Client: The target is a stress-response A/B barrel domain-containing protein from Wallemia.

Its sequence is: MPVAHIVLWKLKNKDQATLDVFKPLHALNGPTKLSLGEPLRPEKSGVYNYGLYSTFDSLDALNAYIVDPEHVKIVEQIKPLVETALAYDVEI

The starting minibinder is: MSEEEQRIVEAILDGLLDAFEENGVSEEEQNDILYAVYSLLARFNPNYFVFAYRYVERKKKKKKKQ

This is the structural model for those sequences.
């Protein structure tokens, strides 16, 4: 079963240095689709000012991606830059 | 939108709405999260935004009538 992996963040600052930390997510193997960026309607998105939507061929593929050392390195760089994060995974 | 695309978007939104109910998420926070998700989906296909919005509004109306 394919799965969607959705992450919403409140970035502490939306400066270019912060956004550059997120860019390598586009280059990781695993996702079959990936959308990353700011909300189109920031006035309607409350505290969340950045987000990721991705899809995977299976839960196993998502789990392998989560533990991939290159993904982990990026996540560790993201953690100090975010105030709040919400993650949601769902079969599609 | 294809039927497959509609099913995918519906599955995402049903999962989010269920999670909101299970966790007692306020209506204000639900809307904040939903609009952020609509925006992410729209980056693939603008039609996803409108479809997702209408789907959620229909689900909310059904709950109010219970």

Consultant: Every structure and outcome we discuss is a prediction, and none rests on a measurement.

Client: The first round puts I8L+D32N into the binder. How does it fare?

Consultant: It ranks lower than the start, which remains the running best. Originally, I8 in the binder's first helix rests against target I92, and D32 in its second helix lies against target S45 and G46. The substitutions move a branch in one side chain and remove the charge from the other. The variant has no reliable modelled placement, so the contacts don't explain why such mild changes cost anything.

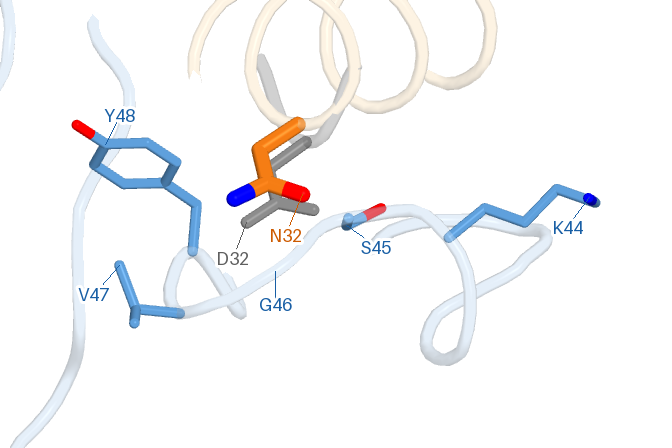
D32N is shown near target S45, G46 and V47, with the old side chain in gray, the new one in orange and the target's residues in blue. These views use one predicted model apiece and draw its polar contacts as dashes; the discussion ignores those that don't recur across predictions.

Client: What about R43Y+F49E?

Consultant: That pair is predicted to diminish binding greatly. Binder R43 lies against target G37 and hydrogen bonds to the backbone of target E38, while binder F49 leans on target R41. Tyrosine lacks arginine's flexible reach to a backbone carbonyl, and glutamate gives up an aromatic face, however suitable its charge looks beside an arginine. Either loss could matter, but where the new side chains sit is uncertain.

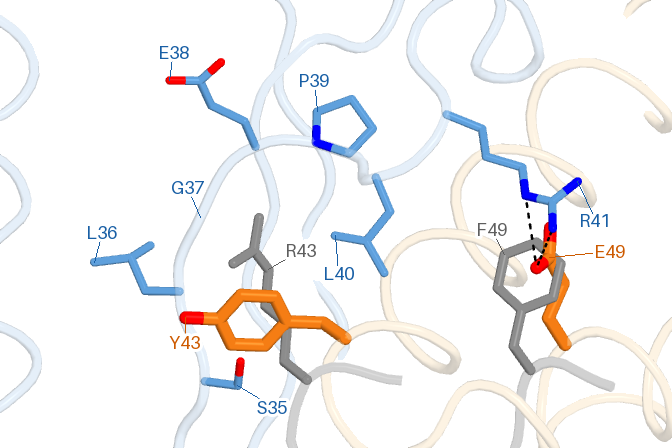
R43Y+F49E is shown with target G37, E38 and R41.

Client: And G15K+L16K, in the first helix?

Consultant: It ranks far lower than the start. Both original residues meet target Y88, G15 through a backbone hydrogen bond and L16 through nonpolar packing. The variant cannot be placed with confidence. My inference is that two long, charged side chains fit poorly where the helix runs close to that aromatic ring.

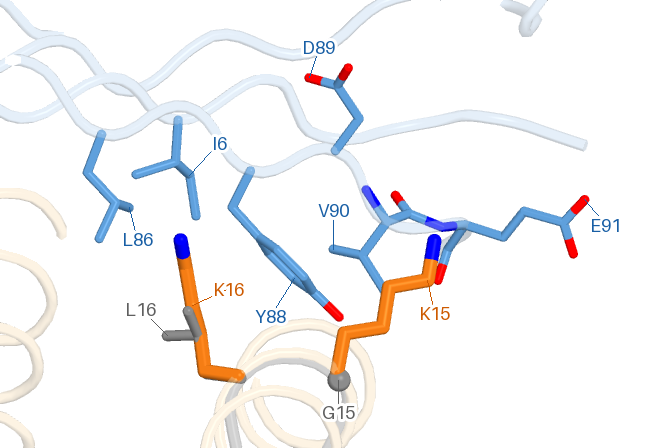
G15K+L16K is overlaid on the starting pose, near target L86, Y88 and V90.

Client: What happens with G15M+E29G?

Consultant: Predicted binding is sharply diminished, and no dependable pose emerges. Glycine at binder position 29 removes the side chain that hydrogen bonds to target Y48, and may also loosen the second helix. Methionine at 15 adds bulk near target Y88. Both large replacements for G15 accompany a steep fall, which suggests limited room, though neither is tested alone.

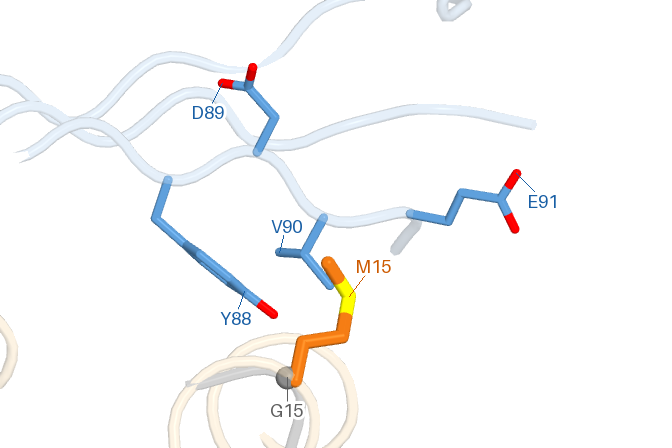
G15M is laid onto the starting pose, beside target Y88, D89 and V90.

Client: How does E29I+S39Y compare?

Consultant: This one ranks far below the start. Binder S39 nestles against target P39 and L40 and hydrogen bonds to the latter's backbone. Tyrosine also has a hydroxyl, but carries it much farther out, probably too far for that close approach. Isoleucine at 29, meanwhile, cannot make glutamate's hydrogen bond to target Y48. With the variant's position unresolved, both explanations stay open.

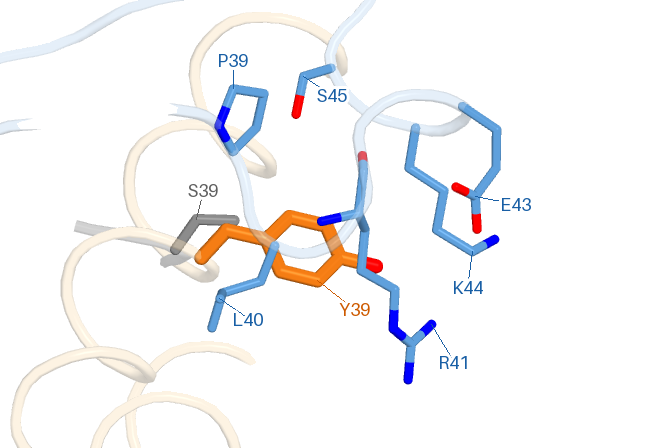
S39Y is superimposed on the starting pose, with target P39, L40 and R41.

Client: What does D32S+A36F do in the second helix?

Consultant: It is predicted to boost binding greatly, and becomes the running best. Binder A36 touches only target L8. Phenylalanine keeps that contact and also reaches target E38, P39, S45, Y48, N49, Y50 and G51, apparently filling a hollow between strands and loops that a methyl group leaves empty.

Binder S32 stays against target S45 and gains a hydrogen bond to the backbone of target G46. Elsewhere, binder F49 loses touch with target R41, so that contact seems dispensable here. The ring is the more conspicuous change, but the gain belongs to the pair, and both carry forward.

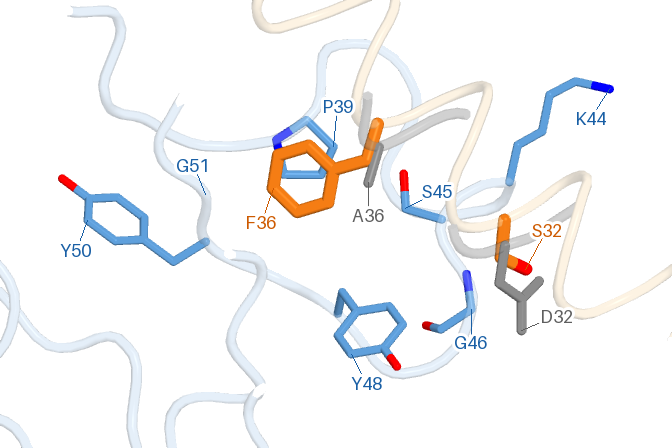
D32S+A36F is shown among target P39, S45, G46, Y48 and Y50.

Client: From that design, what comes of F36L+S39Y?

Consultant: The variant ranks far lower than the running best, with no trustworthy docked arrangement. Leucine is still hydrophobic, but is smaller and lacks the flat ring that reaches from target L8 to P39 and Y50. Tyrosine again replaces the small serine that bonds to the backbone of target L40. An underfilled hollow, a crowded loop or both could be responsible.

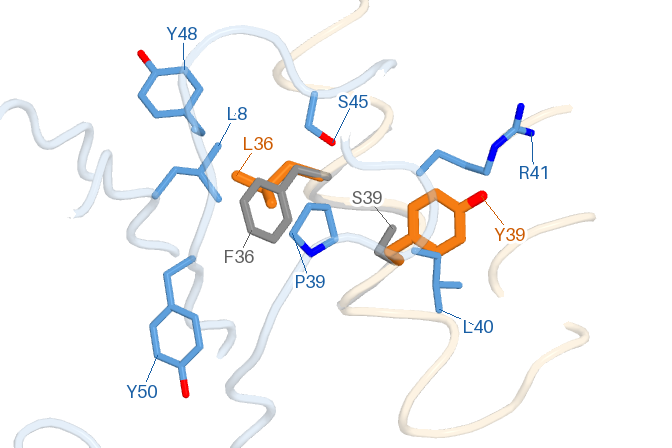
F36L+S39Y is overlaid on the earlier pose, near target L8, P39, L40 and Y50.

Client: And S32R+L41F?

Consultant: It ranks lower. Binder R32 lies against target S45 and G46 but lacks serine's hydrogen bond, and F41 meets target Y53 just as leucine does. Other contacts shift: binder L16 gains target I6, and binder F20 and I33 gain target Y88. However, binder I12 leaves target I92, and the backbone hydrogen bonds from binder G15 and L16 to target Y88 disappear. The added bulk may reseat the first helix, with the new packing failing to repay those losses.

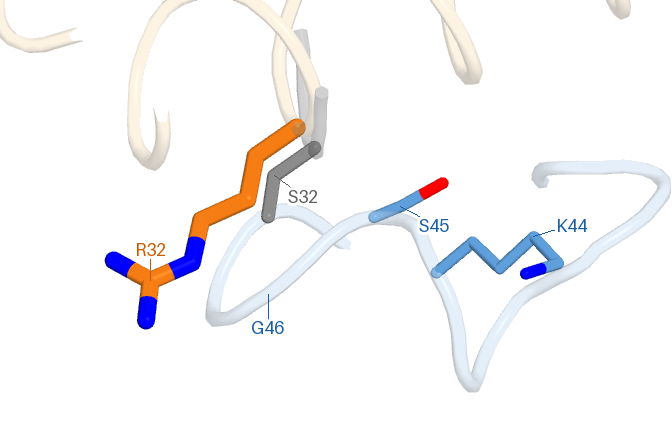
S32R is shown beside target K44, S45 and G46.

Client: What is the prediction for R7M+F44Y?

Consultant: Together they are expected to diminish binding substantially. Binder R7 only grazes target I92, and M7 makes no lasting contact. Binder F44 covers target K33, L34, S35 and Y53. Tyrosine keeps most of that packing and adds hydrogen bonds to the backbone of target L34 and S35, while binder R43 loses its contact with target S35.

The contacts don't readily explain so large a fall. Burying a hydroxyl means stripping away its water, which may cost more than the new bonds return, but R7M could also contribute.

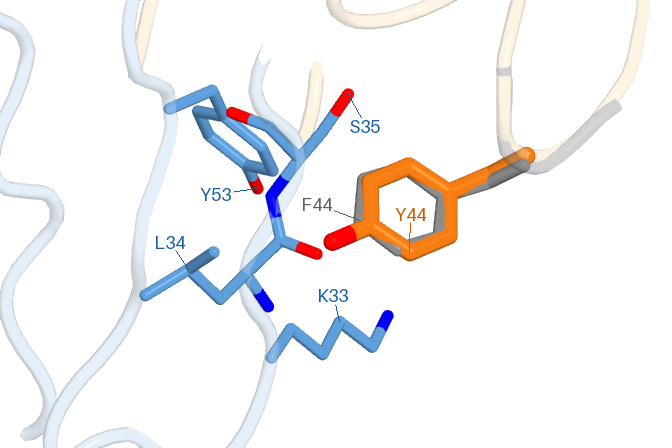
F44Y is shown against target K33, L34, S35 and Y53.

Client: Where does F36A+R43E land?

Consultant: It ranks far lower, and its placement is uncertain. Returning to alanine removes the broad reach of the binder's F36 ring. Glutamate's side chain cannot donate a hydrogen bond to the backbone of target E38 as arginine's can, and it brings a negative charge near that acidic residue. Both changes plausibly hurt.

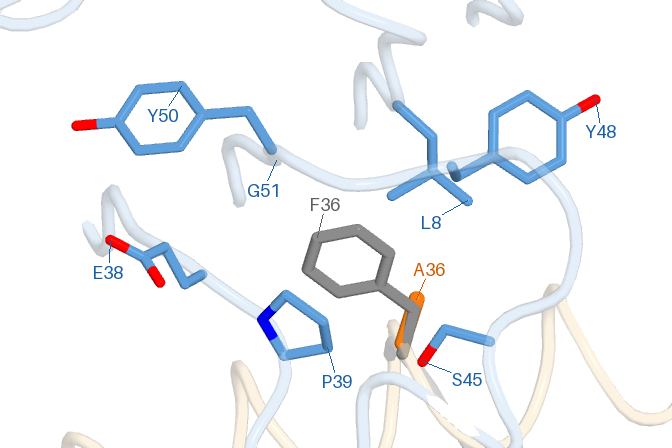
F36A is laid onto the earlier pose, among target L8, P39, Y48 and Y50.

Client: How about I12V+L40Y?

Consultant: This round is predicted to diminish binding by a wide margin. Binder I12 touches target A4, Y53 and I92, and valine offers that patch less nonpolar surface. Binder L40 fits against target G51, L52 and Y53 while its backbone hydrogen bonds to target S35. A longer, polar-tipped ring might push the helix off those strands, although there is no convincing pose to confirm it.

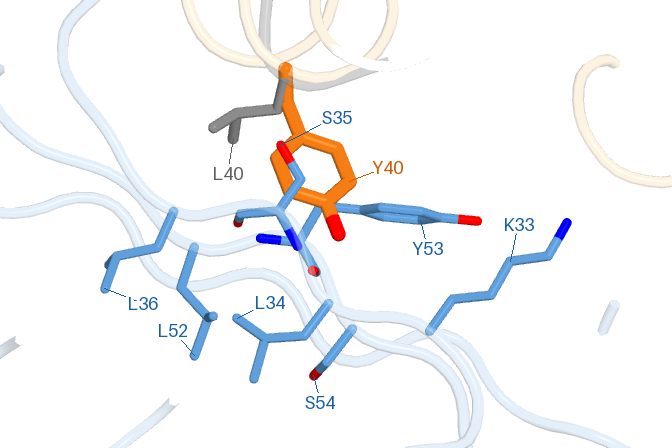
L40Y is superimposed on the earlier pose, near target S35, L52 and Y53.

Client: What follows from Y48Q+V50I, in the binder's third helix?

Consultant: That design ranks higher and becomes the running best, so both substitutions stay. Neither position touches the target consistently, before or after, so direct contacts offer no explanation. Glutamine suits a helix and isoleucine adds a little nonpolar bulk, which might help the binder's own fold, but that is conjecture.

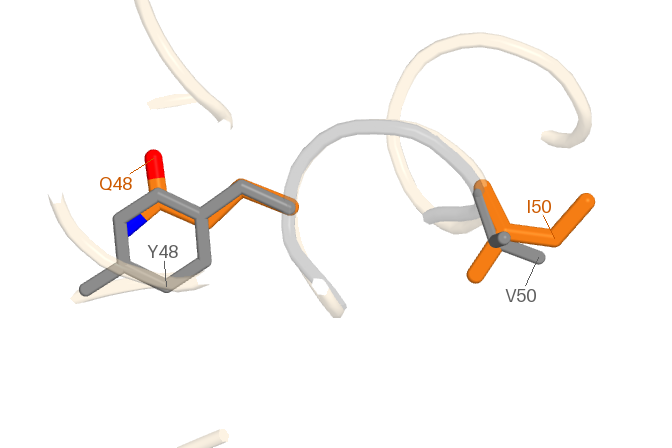
The binder's Y48Q+V50I is shown, with no target residue near enough to be drawn.

Client: And S32W+K59Q on top of that?

Consultant: The pair is predicted to boost binding, and carries forward as the running best. Tryptophan gives up serine's hydrogen bond to the backbone of target G46 but spreads across target S45, G46 and V47. Binder E29 regains its hydrogen bond to target Y48, and binder I33 settles against the same tyrosine, while binder F36 loses target S45.

A broad ring may suit this stretch by covering both backbone and a nonpolar side chain. Position 59, in the third helix, has no persistent target contact with either residue, though an indirect contribution is possible.

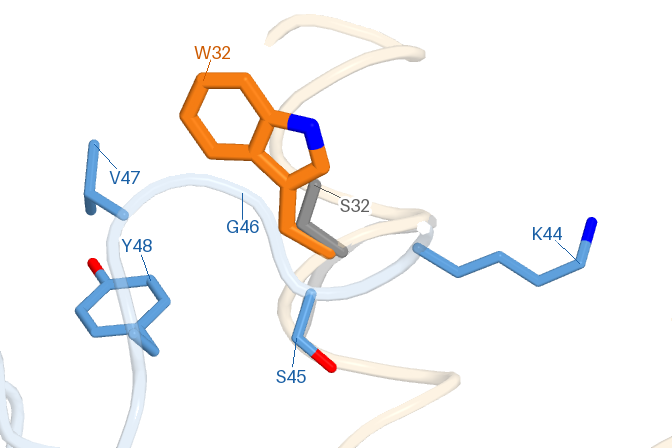
S32W is shown alongside target S45, G46, V47 and Y48.

Client: What does L13G+W32S give?

Consultant: It ranks lower than the running best. Serine recovers its hydrogen bond to target G46 but no longer reaches target V47. Binder position 13 has no steady contact either way, yet its helix rearranges: I12 loses target A4, and the backbone hydrogen bonds from I12 and L16 to target Y88 vanish. Binder A19, F20 and I33 gain contact with that tyrosine. Glycine may make the first helix less stable, so I can't blame the missing tryptophan alone.

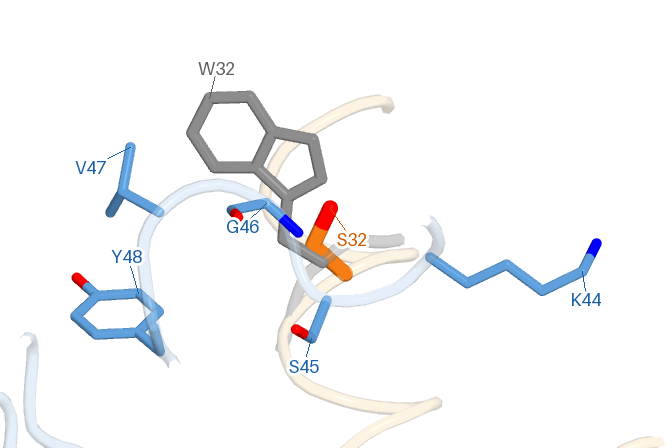
W32S is shown near target S45, G46 and V47.

Client: What if the pair is W32S+R54F?

Consultant: Binding is predicted to diminish. Serine again trades coverage of target V47 for the backbone bond to target G46. Binder F36 regains target S45, but binder E29 loses its hydrogen bond to target Y48. Neither residue at position 54, in the third helix, engages the target steadily. Two reversions with different partners both rank lower, which supports a preference for tryptophan without isolating it.

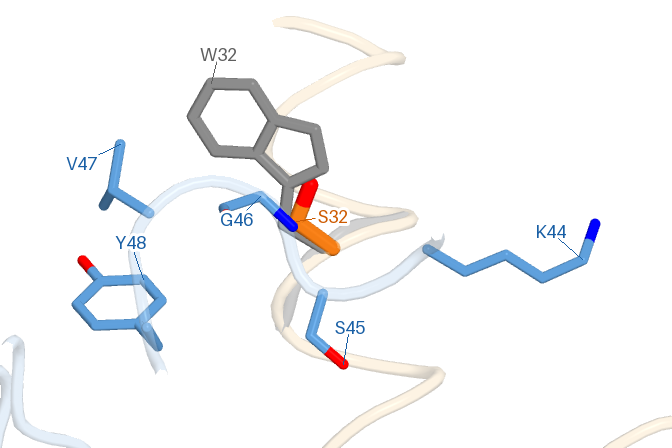
W32S is shown with the target stretch from K44 to Y48.

Client: How does A11L+L40Y fare?

Consultant: It ranks far lower, leaving the running best unchanged. Binder A11 sits against target I92, and binder L40 against target G51, L52 and Y53. Both substitutions enlarge residues already in contact, and the variant finds no well-defined position. Crowding is a reasonable inference, and it fits the earlier round with L40Y, though each includes another change.

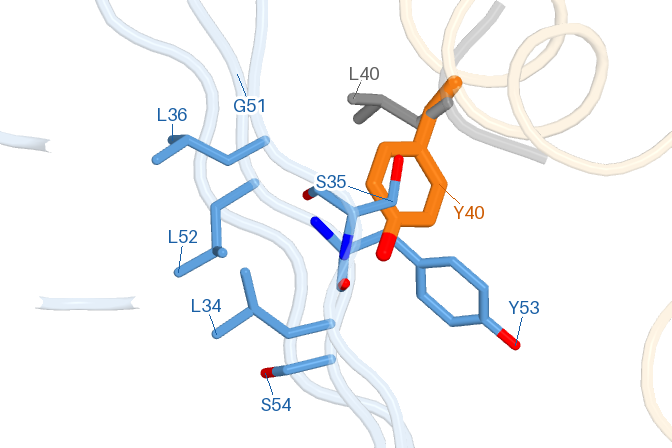
L40Y is overlaid on the earlier pose, beside target S35, G51, L52 and Y53.

Client: Which design comes out best overall?

Consultant: The one carrying D32W+A36F+Y48Q+V50I+K59Q relative to the start. It ranks far higher than the starting design, and its interface is predicted with confidence.

Its sequence is: MSEEEQRIVEAILDGLLDAFEENGVSEEEQNWILYFVYSLLARFNPNQFIFAYRYVERQKKKKKKQ

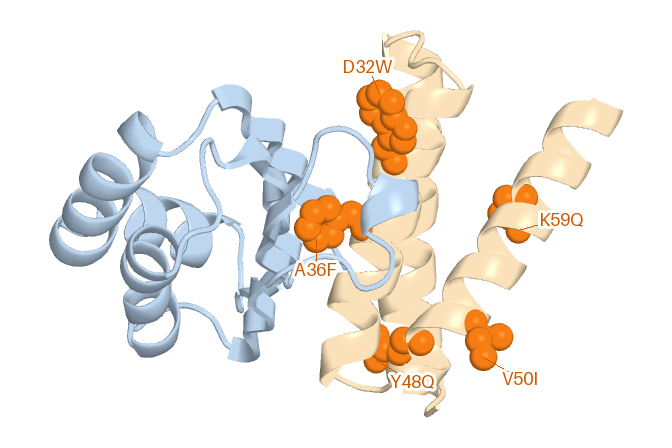
The whole final complex is shown with the target in pale blue, the binder in pale orange and the side chains that differ from the start as orange spheres.

Client: So what does this target want from a binder?

Consultant: The predictions favor an interface carried mainly by the binder's second helix. They favor an aromatic ring at 36, reaching among target L8, P39, Y48 and Y50, and a broad ring at 32 over target S45 to V47. Nonpolar I33, V37, L40, L41 and F44 of the binder cover the target's strands. Its polar residues have specific partners: E29 bonds to target Y48, small S39 to the backbone of target L40, and long R43 to the backbone of target E38.

In the first helix, the favored design keeps nonpolar I8, A11 and I12 against target I92, with glycine at 15 and leucine at 16 near target Y88. Third-helix changes may help without touching the target.

The predictions argue against bulk at 15, tyrosine at 39, 40 or 44, shrinking F36 and replacing R43, with the caution that every substitution comes paired with another. They favor filling apparent free space while preserving the close fits around it, and extra hydrogen bonds alone are no guarantee of a higher rank.